# Nanobody substitutions against a bacterial BolA family transcriptional regulator

Target sequence: MDPTEVEQLIKAGMPDAEVRVMSPDNTHFETLVVTEAFAGKRAIARHQLVYQCLGTLMGNEIHAMSIRAHTPEEWQALQAAD

Starting nanobody, numbered sequentially rather than by an antibody scheme: QVQLQESGGGLVQAGGSLRLSCTTSGFTSRYYDLSWFRQAPGEEREFVGAIVLVFGGTDYADSVKGRFTISRDNAKNTFYLQMNSLKTEDTAVYYCARTRGIRRDTIPDVWGQGTQVTVSS

This is the structural model for those sequences.
Amino acid sequence: MDPTEVEQLIKAGMPDAEVRVMSPDNTHFETLVVTEAFAGKRAIARHQLVYQCLGTLMGNEIHAMSIRAHTPEEWQALQAAD
Amino acid sequence: QVQLQESGGGLVQAGGSLRLSCTTSGFTSRYYDLSWFRQAPGEEREFVGAIVLVFGGTDYADSVKGRFTISRDNAKNTFYLQMNSLKTEDTAVYYCARTRGIRRDTIPDVWGQGTQVTVSS
């Protein structure tokens, strides 16, 4: 599955999110999602929100996904790490 | 302040190789993209390739895949564009850039000054 299609599906399910996806083999995916919708949620709950955007593609077209899930404030802090 | 400085441009014969360097300063976070763009006379700047630091992966424009390779030396705060099998259509000013945004279509927020690459037939 093309990484840009995965980006579009996640963006459709979470319209306010910023999304970046990479996959060298189109079956194992590296995924970054940044959205306020993650505020107050632990990592498992954040990952479940991402999986919900992908539905039955998880376990079929998408064999494995590594998810980095942050709020915008968390992401800005990581980028400002000086 | 964030600064990017290109070096290594010059004149090279078609079929030859050249390595460009981009020295970075003013940021140490691995949560940015570092990229190369190029601009030929009368054209818009076009994407050449990037290293997506959060993932450690590289991505390239179709026109350069298999010929160009991006790498990084963390100890020197430098990333490189290795250009092999050069063609005359690769002639351009090459810019390194940093992208703060996440989306693949985000415009870079910091640019270098550019270095000229000229490929002669």

Every structure and outcome below came from a calculation, and none was measured in an experiment.

## Loop contacts with the target's strands and helices

G26K with G57F made no appreciable difference in silico. In the binder's CDR2, Gly57 had only grazed target Met22, whereas Phe57 lay against Met22, Pro24 and Glu30. Binder position 26 made no lasting contact either way. The added contacts brought no net gain, and the starting design was kept.

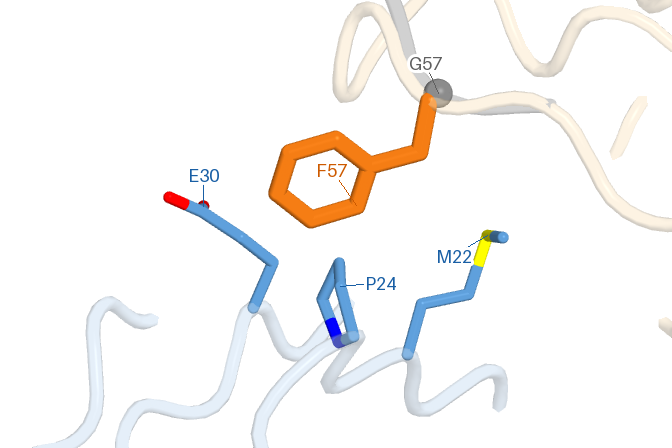
G57F beside target Met22, Pro24 and Glu30, with the old side chain gray, the new one orange and target residues blue. Each close-up shows one of several predicted models, with close polar atoms joined by dashes; the text goes by what most predictions agree on, which may be fewer bonds.

Y31Q with R103Y was strongly disfavored by the calculation. Binder Tyr31 had rested on Trp75, Leu78 and Gln79 of the target's C-terminal helix, and binder Arg103 had formed a salt bridge with target Glu18. This design could not be placed reliably. Losing the ring, the charge or both may have been responsible.

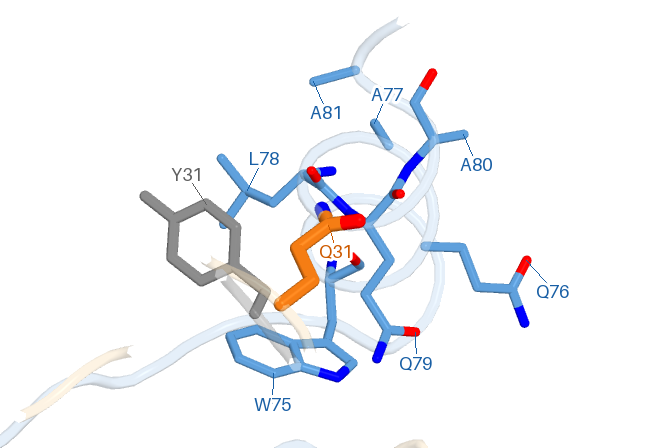
Y31Q near target Trp75, Leu78 and Gln79, with the variant laid onto the earlier design's pose.

S29F with I102P was predicted to be harmless, but offered no gain and was dropped. Binder Phe29 lost the serine's hydrogen bond to the backbone of target Leu78. In CDR3, Pro102 still touched target Glu18, Leu32 and Val34 but gave up Val19, Trp75 and Arg20, including a hydrogen bond from its own backbone. Proline has no backbone NH to donate.

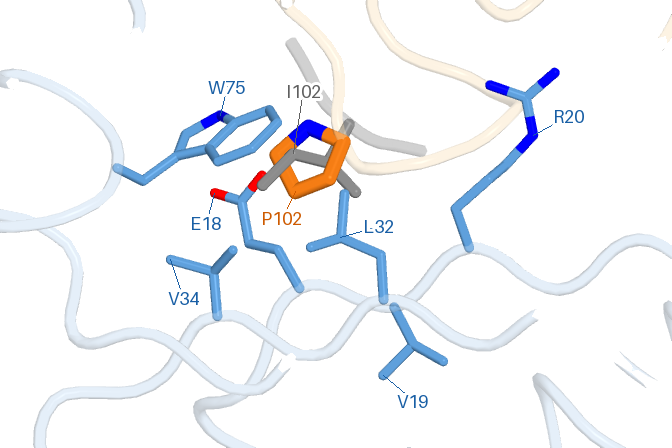
I102P among target Glu18, Val19, Arg20, Leu32, Val34 and Trp75.

The design carrying T28K and R104L underperformed in silico. Binder Arg104 had formed a salt bridge with target Glu7 and a hydrogen bond to the Val21 backbone. Leucine's side chain can make neither, and it lay against target Glu18 instead, while binder Ile102 lost its bond to target Arg20. Binder Lys28 still bonded to target Asp82, through its backbone, so the missing arginine seemed the likelier cause.

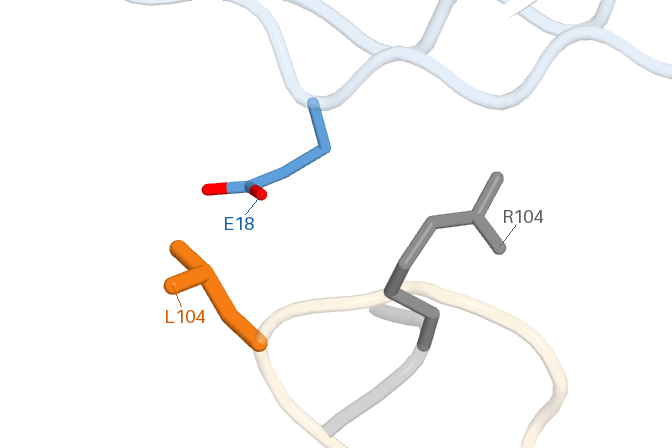
R104L beside target Glu18, with the old binder laid onto the new pose.

T99I with I102V was neither favored nor disfavored. Binder position 99 had no stable contact before or after. Binder Val102 kept the isoleucine's target partners except Arg20, suggesting that a smaller aliphatic residue could cover this largely hydrophobic patch. The starting nanobody remained the best design so far.

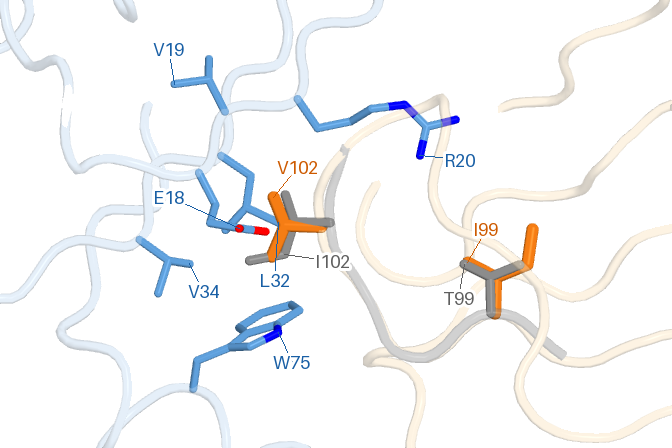
I102V and T99I, shown with target Glu18, Val19, Arg20, Leu32, Val34 and Trp75.

## CDR1 and the target's C-terminus

S29P with Y31H was favored by the calculation, and both substitutions were carried forward. Binder His31 preserved the tyrosine's contacts with target Trp75, Leu78 and Gln79 and added hydrogen bonds to Asp82, as did the backbone of binder Arg30. Binder Pro29 gave up the serine's helix contacts and only brushed Asp82. A compact polar ring may suit this helix end, and proline may stiffen the loop, but their effects were not separated.

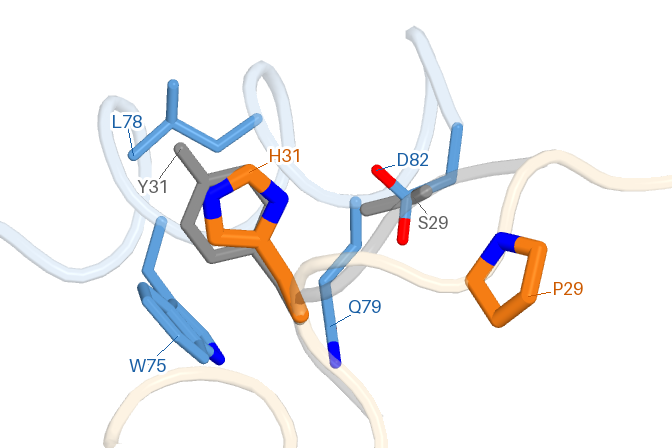
Y31H and S29P beside target Trp75, Leu78, Gln79 and Asp82.

## Around the target's strand face

F55R with R103T was expected to hurt badly relative to the best design so far. Binder Phe55 had covered target Arg20, Met22, Glu30, Thr31, Leu32 and Arg68, while binder Arg103 had paired with target Glu18. No dependable complex emerged. A positive charge near two target arginines could have been unfavorable, as could the loss of the salt bridge.

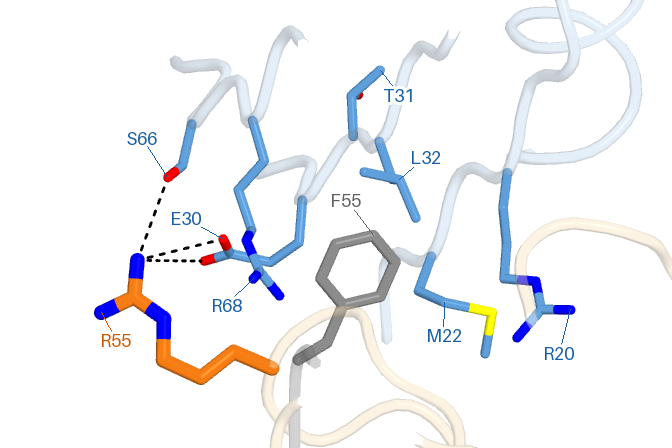
F55R near target Arg20, Met22, Glu30, Leu32 and Arg68.

T106S outperformed the best design so far in silico and was retained. Neither threonine nor serine at this CDR3 position made a persistent target contact, and nearby Arg104 stopped leaning on target Arg20. The contacts did not explain the gain.

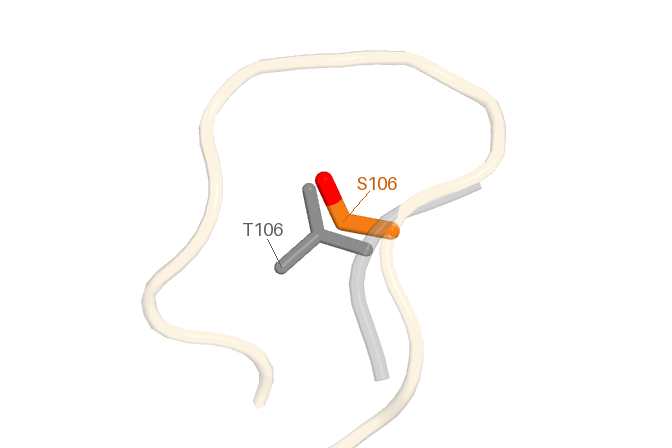
T106S, with no target residue close enough to be drawn.

T28S with V54W was predicted to be helpful, giving a new best design so far. Binder Val54 had touched target Arg68 and Trp75. Trp54 reached Met22 and Leu32 as well and hydrogen-bonded to Glu30, a combination suited to an indole's broad surface and NH donor. Binder Ser28 traded the threonine's contact with target Asp82 for a backbone-to-backbone hydrogen bond with Gln79. Elsewhere, binder Leu53 gained target Met22, and binder His31 exchanged its Asp82 bonds for one to the Leu78 backbone. Either substitution could have contributed.

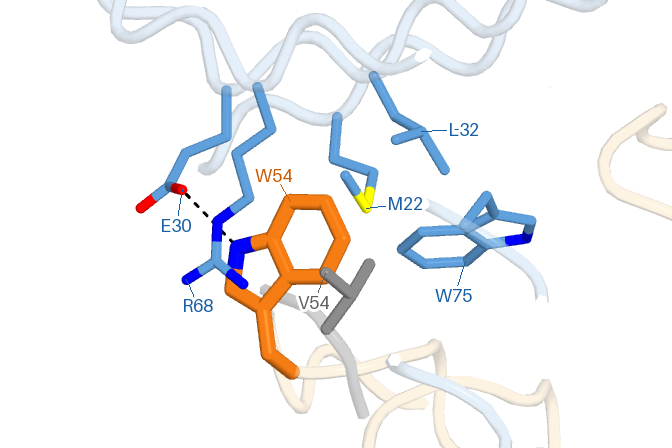
V54W among target Met22, Glu30, Leu32, Arg68 and Trp75.

W54Q was disfavored by the calculation. Binder Gln54 touched only target Arg68, losing Met22, Leu32, Trp75 and the Glu30 hydrogen bond. Binder Leu53 also left Met22. This single substitution supported the value of tryptophan here, probably because a slim polar side chain cannot cover the same surface.

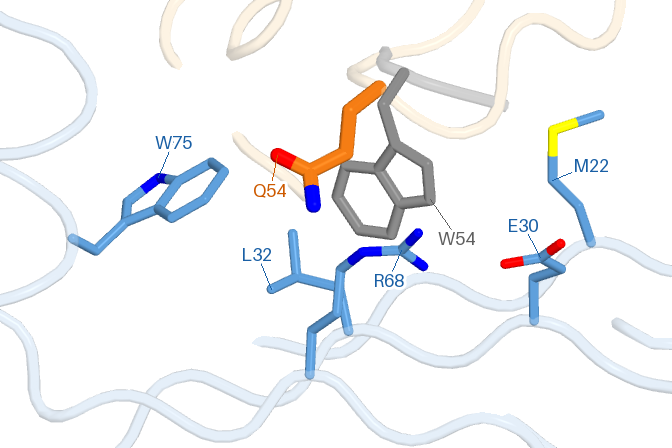
W54Q with target Met22, Glu30, Leu32, Arg68 and Trp75.

R104P was predicted to be very harmful. It removed the binder side chain that had reached target Thr4, Glu7 and the Val21 backbone, and the model found no trustworthy binding arrangement. Those lost interactions may have been compounded by proline's restriction of the CDR3 backbone.

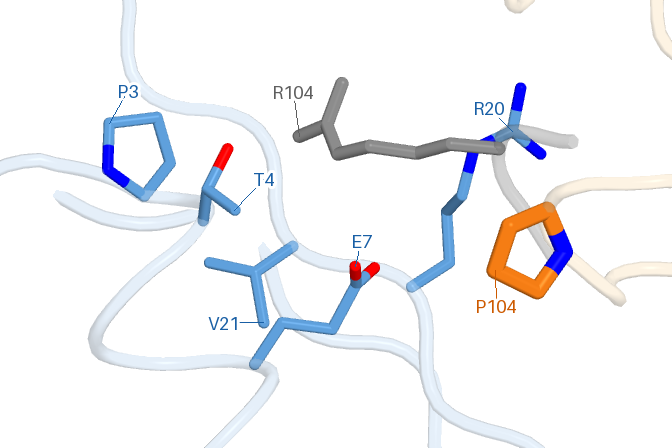
R104P near target Pro3, Thr4, Glu7, Arg20 and Val21.

With W54I, the design underperformed by a wide margin in silico. Like the original valine, binder Ile54 contacted target Arg68 and Trp75 but missed Met22, Leu32 and Glu30. Binder Ser28 also lost target Gln79, and binder Leu53 lost Met22. Hydrophobicity alone thus appeared insufficient, although the contacts did not clearly explain why isoleucine fared worse than glutamine.

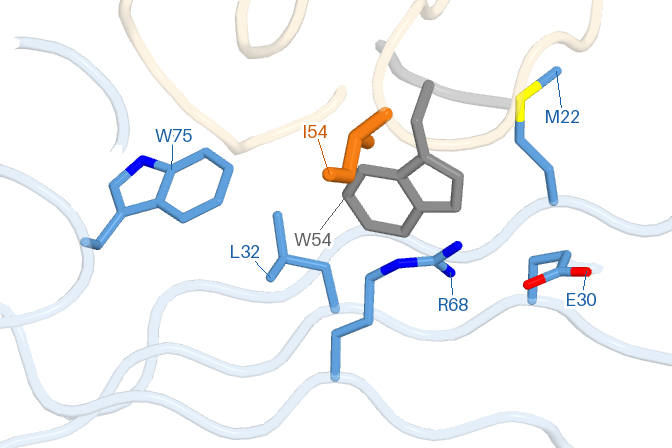
W54I beside target Met22, Glu30, Leu32, Arg68 and Trp75.

## Aromatic positions across the binder's loops

G26N together with F55I was heavily disfavored by the calculation. Binder Phe55 had by then spanned target Met22, Ser23, Pro24 and Glu30, of which Ile55 kept only Met22 and Glu30. Binder position 26 lost a faint contact with target Ala81, and binder Ser28 and Leu53 again released Gln79 and Met22. A flat ring may fit this surface better than a branched chain, though replacing the flexible glycine could also have mattered.

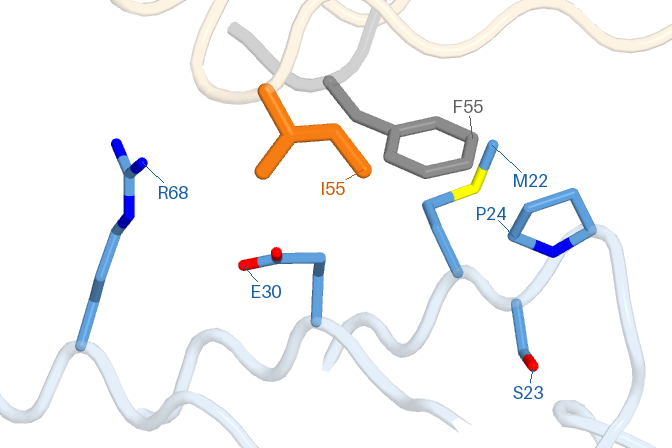
F55I with target Met22, Ser23, Pro24, Glu30 and Arg68.

F27L with I102Y was expected to hurt severely. Binder Phe27 had only skimmed target Gln79, Ala80 and Ala81, whereas binder Ile102 had nestled against target Val19, Leu32, Val34 and Trp75. The new complex was too uncertain to interpret. Tyrosine may have been too bulky where valine and proline had been tolerated, or Phe27 may have supported the shape of CDR1.

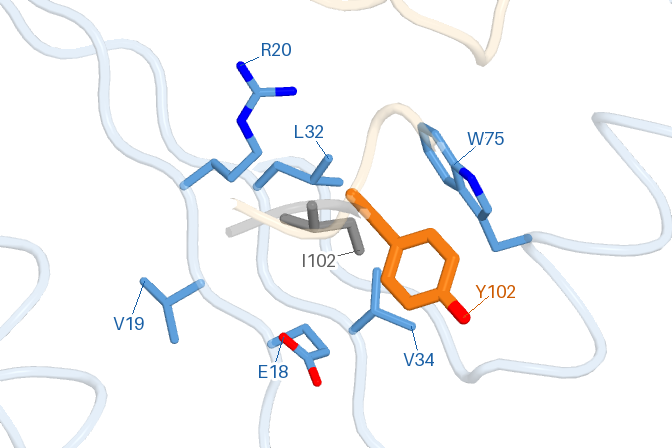
I102Y among target Glu18, Val19, Arg20, Leu32, Val34 and Trp75.

The pairing of H31V and F55M fell far behind the best design so far in silico. Binder Val31 held target Trp75 and Gln79 but lost both the contact and the hydrogen bond with Leu78. Binder Met55 gained target Thr31 while losing Ser23 and Pro24. The links from binder Ser28 to Gln79 and from Leu53 to Met22 also disappeared. Removing either ring could have accounted for the decline.

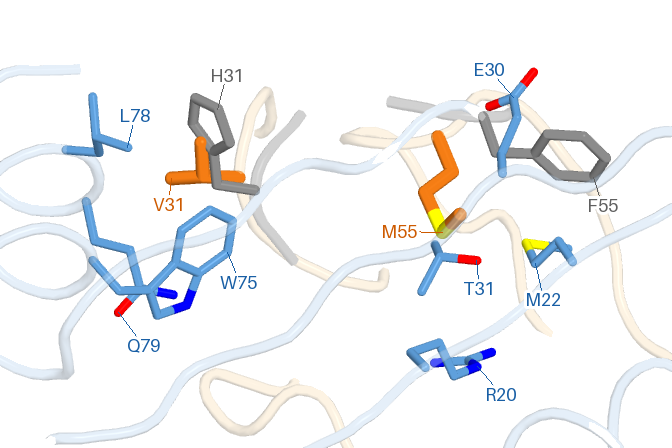
F55M and H31V, shown with target Met22, Glu30, Thr31, Trp75, Leu78 and Gln79.

W54F with R104G was predicted to be highly harmful. Binder Phe54 retained only target Arg68 and Trp75, being smaller than tryptophan and lacking a side-chain donor for Glu30. Binder Gly104 kept none of the arginine's contacts, and a new backbone hydrogen bond from binder Gly101 to target Arg20 evidently did not compensate. Both substitutions plausibly contributed.

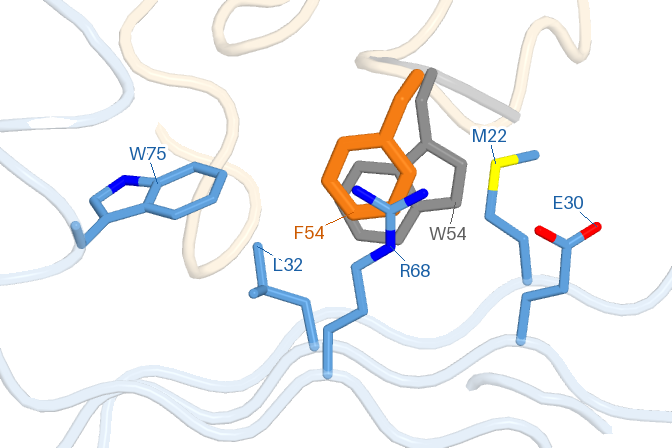
W54F near target Met22, Glu30, Leu32, Arg68 and Trp75.

## The whole interface

The best design overall carried T28S, S29P, Y31H, V54W and T106S. It far outperformed the starting nanobody in silico, and its interface was predicted with confidence.

Final sequence: QVQLQESGGGLVQAGGSLRLSCTTSGFSPRHYDLSWFRQAPGEEREFVGAIVLWFGGTDYADSVKGRFTISRDNAKNTFYLQMNSLKTEDTAVYYCARTRGIRRDSIPDVWGQGTQVTVSS

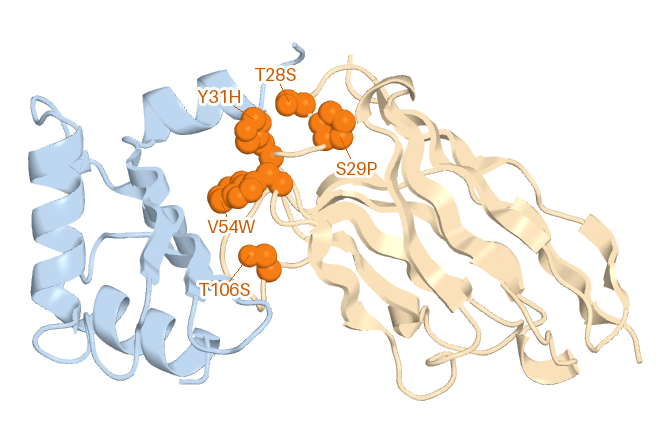
The whole final complex, with the target pale blue, the binder pale orange and side chains that differ from the start as orange spheres.

In CDR2, the predictions favored tryptophan at position 54, spanning target Met22, Leu32, Arg68 and Trp75 while bonding to Glu30. Glutamine and isoleucine each did worse there. Beside it, the preferred designs kept Phe55 over target Met22 and Pro24. Every replacement of that ring fared poorly, though always alongside another substitution.

In CDR3, the calculations favored Arg104 reaching target Glu7 and the Val21 backbone, and a modest aliphatic residue at position 102 against target Leu32 and Val34. In CDR1, they favored a design with His31 against the target's C-terminal helix and the Ser28 backbone bonded to Gln79. Binder Asp33 also formed a salt bridge with target Arg20, but was never varied.

The predictions argued against shrinking the CDR2 aromatics or replacing Arg104, particularly with proline. On the weaker evidence of paired substitutions, they also discouraged removing the binder's ring at position 31, replacing Arg103 or placing a bulky aromatic at position 102.